# Reading a nanobody interface one swap at a time: a strand-and-helix site on a Cytophagales ATPase

The target is an ATPase from Cytophagales, a group of bacteria; the chain used here may be only one domain of the full protein.

Target sequence: MKTKLYEIPGKLEGYYYPENNLIIDHWTNLSVTFEEWKSTIYDIGILDFAAKNQVKFWITDSSEATGVFKSEIQEFRESTSSHDMAKSGIQQYFTVLPKNSSISKLSLRTTSKAYSGRGAMLSHAVETMEEAMEMIRQ

The site has two neighboring parts. One is a strand near the start of the target, running through T3, K4, L5, Y6 and E7, with K2 just before it. The other is a helical stretch with the loop leading into it: D43, I44, G45, D48, F49 and K52. The site is therefore mixed, with greasy patches at L5, I44 and F49, lysines at K2, K4 and K52, and acids at E7, D43 and D48.

The binder is a nanobody, a single antibody domain that reaches its target mostly through three loops, CDR1 to CDR3.

Starting binder sequence: QVQLQESGGGLVQAGGSLRLSCAASGSTFPINRAGWYRQAPGKQREFVAISVGDFINYAGSVKGRFTISRDNAKNTVYLQMNSLEPEDTAVYYCNVNIQGTLYWGQGTQVTVSA

Folding the sequences together gives this model.
Amino acid sequence: MKTKLYEIPGKLEGYYYPENNLIIDHWTNLSVTFEEWKSTIYDIGILDFAAKNQVKFWITDSSEATGVFKSEIQEFRESTSSHDMAKSGIQQYFTVLPKNSSISKLSLRTTSKAYSGRGAMLSHAVETMEEAMEMIRQ
Amino acid sequence: QVQLQESGGGLVQAGGSLRLSCAASGSTFPINRAGWYRQAPGKQREFVAISVGDFINYAGSVKGRFTISRDNAKNTVYLQMNSLEPEDTAVYYCNVNIQGTLYWGQGTQVTVSA
């Protein structure tokens, strides 16, 4: 059974899958303000939640997304969120790359690499949700 | 079909208290995630409180003054708001997850006078 944790209508849906120790963010439009991103996802204490519930896997699914994250969001993710995610006990982080934009694909690959630099957490940039799910099952 | 009924808002003097309620009807399934958000005029909607299972968290500006709770028998979520300040003036929205769908209330006005 999944729990929908948060949303930005028309742009983002976030789900928790307790049976899989998994959180998935599904993005359809990356063009949000920093305040909207932070207040919806980060400020609710989602990484403290992940630590308390022993969440092991996180997927940011951008496969069908349009737009690009603003620079402030990218910088905060790379500098702060990636560090906090590694501390939370997440073992593997997955970025499912967008099909529609070379610019967004490049920027998300860069963010994925920043997540890899955070201790023992593994960070993967993949092309499909199926690829991410196969790696989780291993 | 799930419907949310919010109540408990209104006008209150600074230092006062209000209890907001958000009752879910139209489902036999329990609420497993509940949240409160608020929006002041000219501002973006902001997080106030969340409850997911045993996890509870608050925005820093309301921590220690506000308490989120649930009554599972009534499928109702509450926000107890104490020591209210004029800066708490906003429309308050509940949202709840039932079976993987997130439902939003219509909003209730809270106005705190000096």

Binder residues are counted straight along the chain, not by an antibody numbering scheme. Every structure and every outcome below comes from computation; nothing has been measured in an assay.

In the starting model, CDR1 and CDR3 of the binder face the strand. The side chains of N32 and R33 hydrogen-bond to T3 and to the backbone of L5, N97 reaches the backbone of K4, and L102 lies against K4, Y6 and E7. CDR2 covers the helix: F55 rests on G45, D48, F49 and K52, while V52 bridges L5 and F49. Binder residues F47 and I50 sit against I44, N57 hydrogen-bonds to the backbone of I44, and the backbone of D54 hydrogen-bonds to K52.

Each step below swaps one or two binder residues in the best design so far, called the reference.

## 1. N97->D

This swap is in CDR3, facing the target strand. Engineered into the reference, N97->D is predicted to tighten binding to the target.

The old asparagine touches T3 and hydrogen-bonds to the backbone of K4. The new aspartate keeps both contacts and also lies against the K4 side chain. A likely reason for the gain is charge: aspartate is negative and lysine is positive. The reference now carries D97.

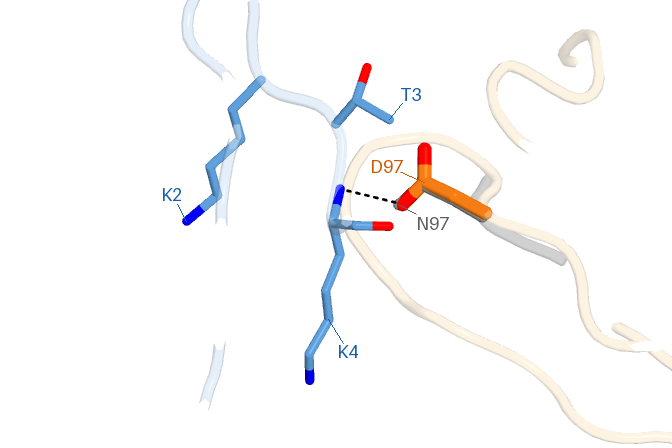
Close-up of N97->D, with the old side chain in gray, the new one in orange and target residues K2, T3 and K4 in blue. Only one of the repeated predictions is pictured each time, with dashes for its possible hydrogen bonds; the description keeps to bonds found in a majority of the models.

## 2. V52->K

Position 52 is in CDR2, where the binder spans the strand and the helix. Carrying V52->K, the binder is predicted to bind far worse than the reference.

Valine 52 sits against L5 and F49, two greasy target residues. With lysine there, the model no longer settles on a trustworthy arrangement of the two proteins, so there are no new contacts to read. The probable problem is a charged side chain placed where the surroundings are hydrophobic. The reference keeps V52.

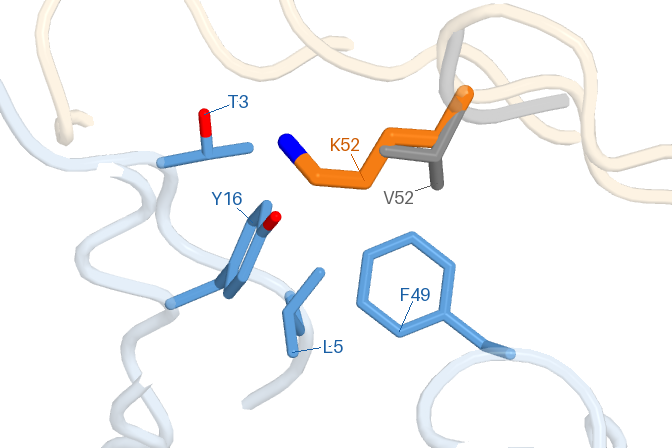
Close-up of V52->K, the variant laid onto the earlier design's pose, with target residues T3, L5, Y16 and F49.

## 3. L102->I

This swap, in CDR3, exchanges one greasy side chain for another of the same size but different branching. In this model, L102->I appears to leave the binder worse at binding the target.

Leucine 102 rests on K4, Y6 and E7 of the strand, and isoleucine touches the same three residues. The contacts therefore don't explain the loss. The reference keeps L102.

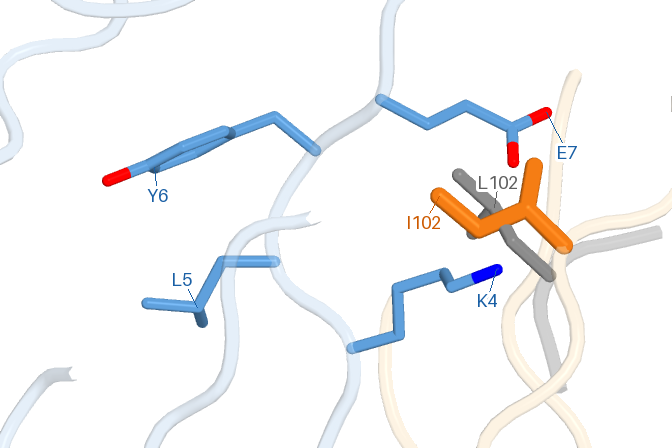
Close-up of L102->I, with target residues K4, L5, Y6 and E7.

## 4. V52->F and D97->N

Two swaps come together here: a larger, aromatic residue in CDR2, and a return to the original asparagine in CDR3. The prediction for this binder is that V52->F with D97->N makes it bind the target worse.

The binder also settles differently on the target. F52 leaves F49 and lies along the strand instead, against K4, L5, Y6 and E7. N97 has no lasting contact, whereas D97 touched T3 and K4 and hydrogen-bonded to the backbone of K4. Step 1 suggests that giving up D97 costs something by itself, but the share due to F52 can't be separated out. The reference keeps V52 and D97.

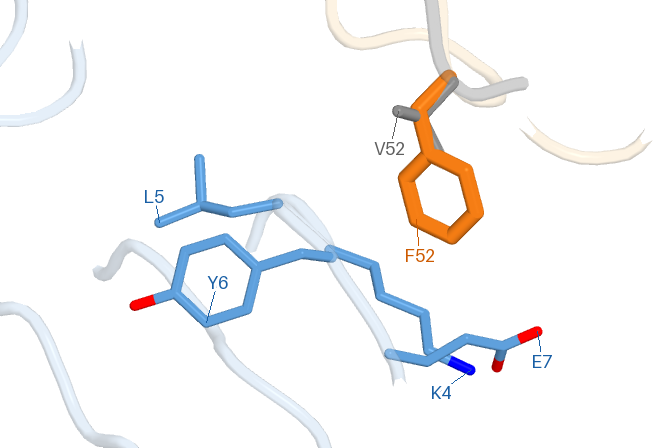
Close-up of V52->F, the old binder laid onto the new pose, with target residues K4, L5, Y6 and E7.

## 5. F55->Y and D97->E

This pair changes an aromatic residue in CDR2 to one with a hydroxyl group, and lengthens the acid in CDR3. Per the model, F55->Y with D97->E probably impairs recognition of the target.

Y55 still rests on D48, F49 and K52, and it adds hydrogen bonds to D48 and to the backbone of G45. E97 fares less well: it touches K4 but loses T3 and the hydrogen bond to the K4 backbone. A plausible reading is that the longer acid fits this spot less well, though the two swaps are not tested apart. The reference keeps F55 and D97.

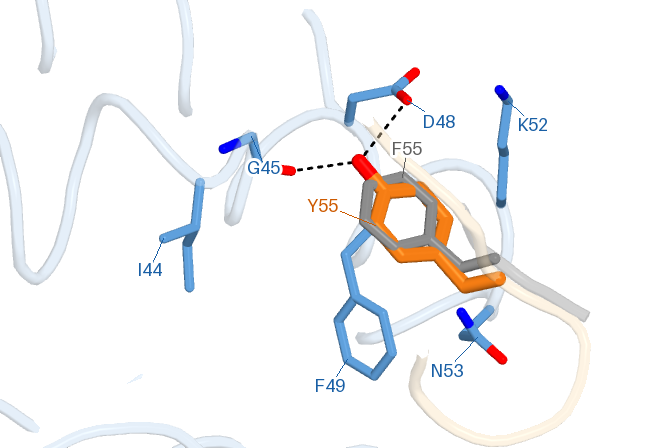
Close-up of F55->Y, with target residues I44, G45, D48, F49, K52 and N53.

## 6. F55->V and L102->K

One swap trims the large CDR2 residue over the helix; the other puts a positive charge at the CDR3 position over the strand. Engineered into the reference, the pair is predicted to loosen binding to the target severely.

In the reference, F55 covers G45, D48, F49 and K52, and L102 covers K4, Y6 and E7. The variant yields no reliable pose, so its contacts can't be described. Both swaps take away hydrophobic surface, which may be why the interface fails, but the result doesn't say which matters more. The reference keeps F55 and L102.

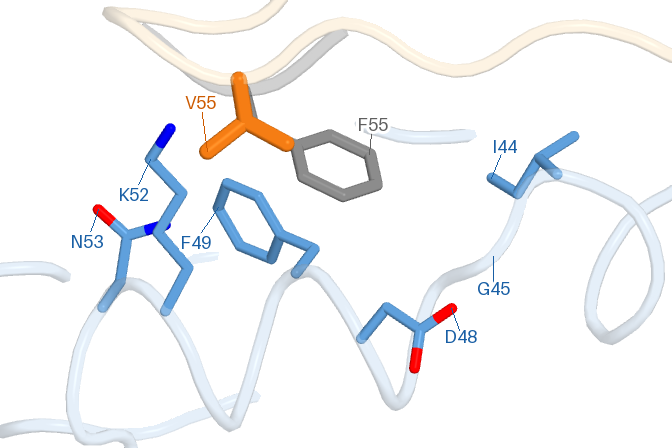
Close-up of F55->V, the variant laid onto the earlier design's pose, with target residues I44, G45, D48, F49, K52 and N53.

## 7. G100->D

Glycine 100 lies in CDR3, near the beginning of the target strand. Carrying G100->D, the binder is predicted to bind worse than the reference.

The glycine only brushes K2, K4 and Y15. Aspartate makes a fuller contact with K2, a sensible partner by charge. Meanwhile D97, nearby in the same loop, loses T3 and its hydrogen bond to the backbone of K4. The new contact probably doesn't repay those losses. The reference keeps G100.

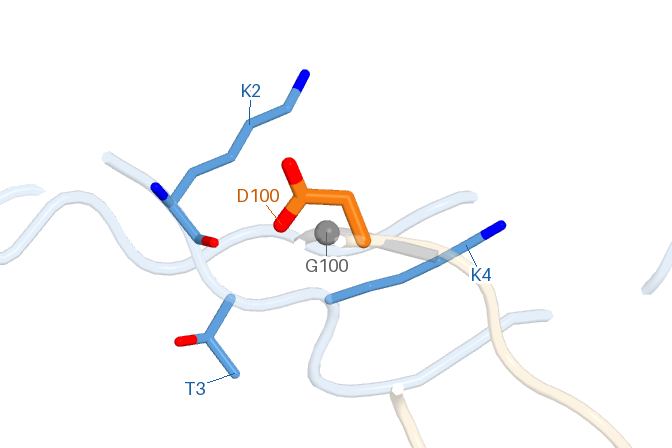
Close-up of G100->D, with target residues K2, T3 and K4.

## 8. F55->G

Here the CDR2 phenylalanine over the helix is cut back to a residue with no side chain beyond a hydrogen. In this model, F55->G appears to leave the binder far worse at binding the target.

F55 covers G45, D48, F49 and K52. Glycine can offer none of that side-chain surface, and the model finds no dependable placement for the variant. Since this is the only swap, the loss belongs to position 55, most likely through the missing bulk. The reference keeps F55.

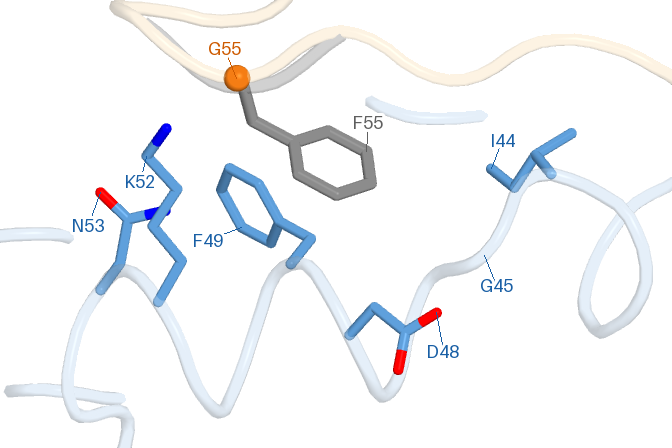
Close-up of F55->G, the variant laid onto the earlier design's pose, with target residues I44, G45, D48, F49, K52 and N53.

## 9. F55->T

The same CDR2 position now receives a small side chain with a hydroxyl group. The prediction for this binder is that F55->T makes it bind the target far worse.

Again the phenylalanine's contacts with G45, D48, F49 and K52 have no readable replacement, because the predicted pose is not trustworthy. Threonine is both smaller and more polar than phenylalanine, and probably can't cover the same patch. The reference keeps F55.

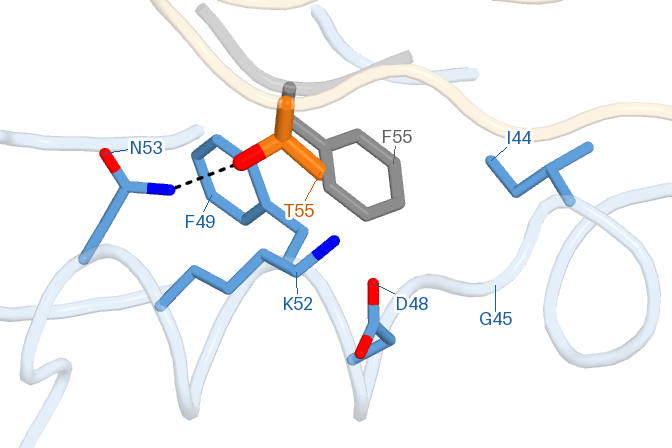
Close-up of F55->T, with target residues I44, G45, D48, F49, K52 and N53.

## 10. V52->I and Q99->R

This step enlarges the greasy CDR2 residue slightly and puts a positive charge in CDR3. Per the model, V52->I with Q99->R probably enhances recognition of the target.

V52 touches L5 and F49; I52 is listed against F49 alone. Residue 99 grazes K2 both before and after the swap. These contacts don't explain the gain, and nothing here shows which swap earns it. The reference now carries I52 and R99 alongside D97.

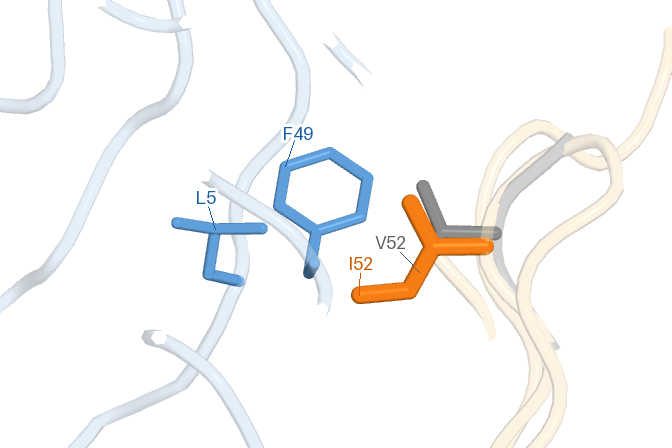
Close-up of V52->I, with target residues L5 and F49.

## 11. N32->L and F55->L

A polar CDR1 residue and the aromatic CDR2 residue both become leucine. Engineered into the reference, the pair is predicted to loosen binding to the target by a wide margin.

N32 lies against T3, while L32 makes only slight contact with M1 and T3. L55 stays on F49 and K52 but gives up G45 and D48. Binder residue N57 gains a hydrogen bond to the backbone of D43, which evidently doesn't compensate. Leucine's smaller reach at position 55 may contribute, but the two swaps remain tangled. The reference keeps N32 and F55.

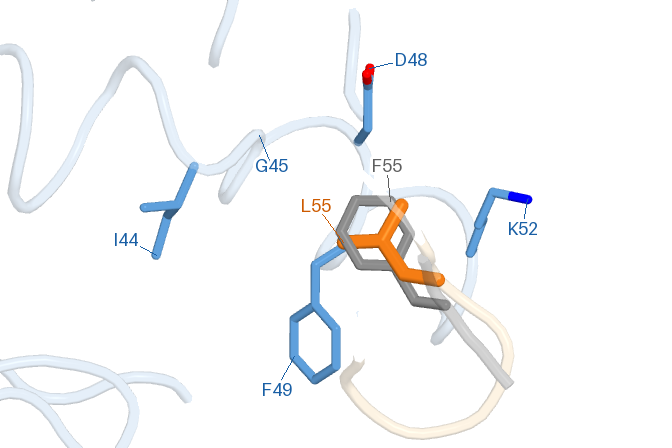
Close-up of F55->L, with target residues I44, G45, D48, F49 and K52.

## 12. G100->P

The CDR3 glycine is replaced by proline, whose ring restricts the backbone. Carrying G100->P, the binder is predicted to bind worse than the reference.

In the reference, G100 forms a backbone-to-backbone hydrogen bond with K2. That bond disappears, and P100 merely grazes K4. R99 gains contact with M1, but D97 loses both T3 and its hydrogen bond to the K4 backbone. The likely cause is that the stiffer residue disturbs how this loop meets the strand. The reference keeps G100.

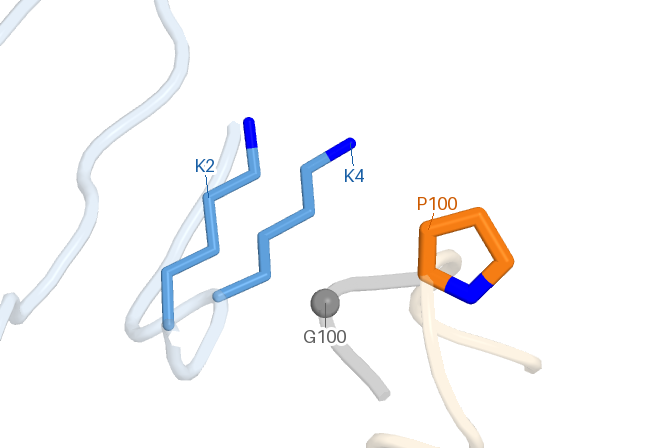
Close-up of G100->P, with target residues K2 and K4.

## 13. T28->D

This swap adds a negative charge in CDR1. In this model, T28->D appears to leave the binder no better or worse at binding the target.

Neither threonine nor aspartate has a lasting contact with the target. The simplest inference is that the side chain lies too far from the site to matter much. The swap is not carried forward, so the reference keeps T28.

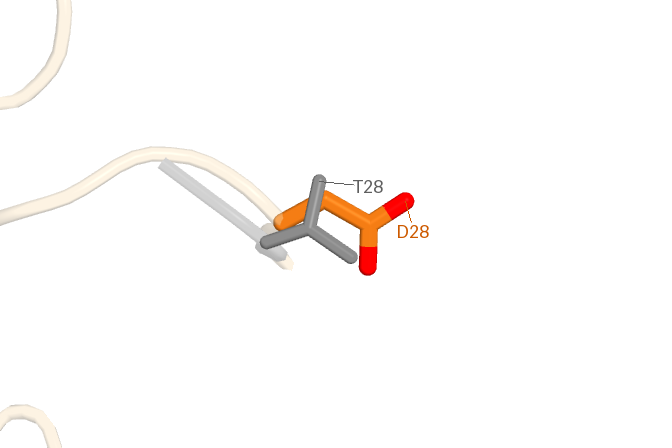
Close-up of T28->D, with no target residue close enough to be drawn.

## 14. I52->Y

Position 52 in CDR2 now receives a large aromatic residue with a hydroxyl group. The prediction for this binder is that I52->Y makes it bind the target worse.

I52 rests on F49. Y52 keeps that contact and adds T3 and Y16, so it touches more of the target without doing better. Perhaps the space between strand and helix suits a more compact side chain. The reference keeps I52.

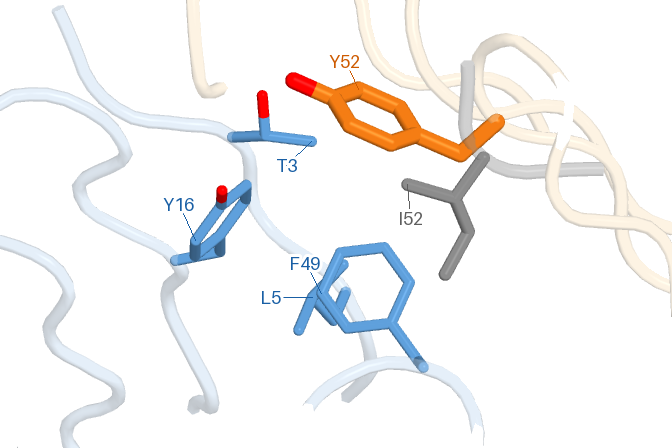
Close-up of I52->Y, with target residues T3, L5, Y16 and F49.

## 15. R33->Y and I52->V

The CDR1 arginine becomes an uncharged aromatic, and position 52 returns to its original valine. Per the model, R33->Y with I52->V probably impairs recognition of the target badly.

R33 lies against T3 and L5 and hydrogen-bonds to the backbone of L5. Y33 keeps only the contact with L5. V52 regains L5 and holds F49, as it did in earlier references. That makes the lost arginine contacts the likelier source of most of the damage, though R33->Y is never tested alone. The reference keeps R33 and I52.

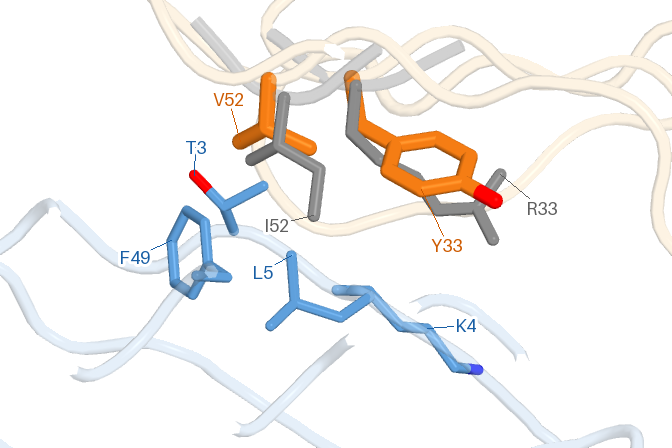
Close-up of R33->Y and I52->V, with target residues T3, K4, L5 and F49.

## 16. F55->S and R99->E

The last step puts a small polar residue over the helix and reverses the charge at position 99 in CDR3. Engineered into the reference, the pair is predicted to loosen binding to the target drastically.

S55 touches F49 and hydrogen-bonds to target residue N53, but loses G45, D48 and K52. E99 grazes K2 just as R99 did. Elsewhere, the D54 backbone loses its hydrogen bond to K52, and W104 loses one to E7. Serine is probably too small to replace phenylalanine's coverage, but the share due to E99 is unknown. The reference keeps F55 and R99.

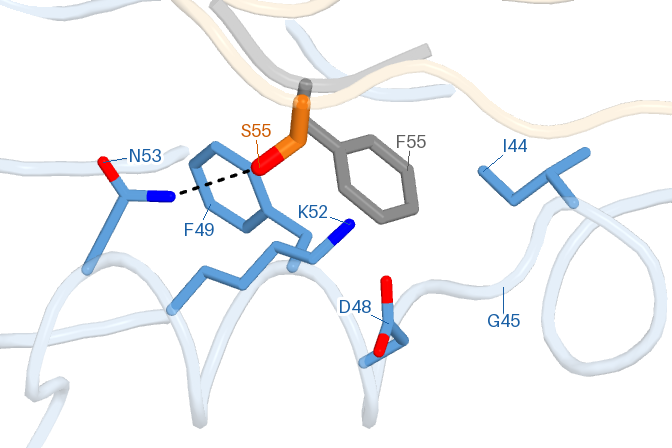
Close-up of F55->S, with target residues I44, G45, D48, F49, K52 and N53.

## The final design

The best design is the reference left standing after step 10. It differs from the start by V52->I, N97->D and Q99->R, and is predicted to bind far better than the starting binder.

Final binder sequence: QVQLQESGGGLVQAGGSLRLSCAASGSTFPINRAGWYRQAPGKQREFVAISIGDFINYAGSVKGRFTISRDNAKNTVYLQMNSLEPEDTAVYYCNVDIRGTLYWGQGTQVTVSA

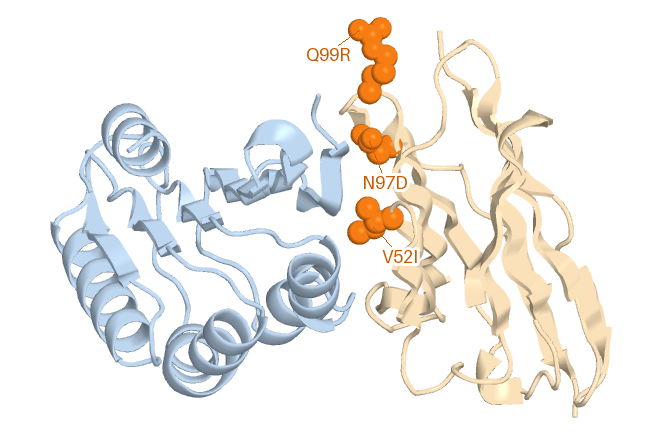
The whole final complex, with the target in pale blue, the binder in pale orange and the side chains that differ from the start as orange spheres.

## What this target wants from a binder

Over the helix, the predictions favor a large aromatic side chain at binder position 55, covering G45, D48, F49 and K52. Glycine and threonine each fail badly there alone; valine, leucine and serine fail badly in pairs. Tyrosine keeps much of the contact, but its only test is clouded by D97->E.

Between helix and strand, position 52 favors a compact, greasy side chain near F49. Lysine does far worse and tyrosine worse, while phenylalanine is tried only in a losing pair. Whether isoleucine itself beats valine is unresolved, because it arrives with R99.

Along the strand, position 97 favors aspartate, which meets T3 and K4 and hydrogen-bonds to the K4 backbone. Glycine suits position 100, since both aspartate and proline there come with losses at D97. Leucine is preferred to isoleucine at 102, for reasons the contacts don't show. Arginine at 33 looks valuable for its hold on T3 and L5, though its replacement is tested only in a pair. The value of arginine at 99 is equally unsettled.

Position 28 seems free to vary, at least to aspartate. Binder residues F47, I50, D54 and N57 also line the modeled interface, but no step changes them, so their importance is untested.

The main things to avoid are shrinking the residue at 55, putting a charge at 52, and disturbing the CDR3 loop that holds D97 against the strand. A new contact is not enough by itself: D100 and Y52 each gain one, and both are still predicted to bind worse.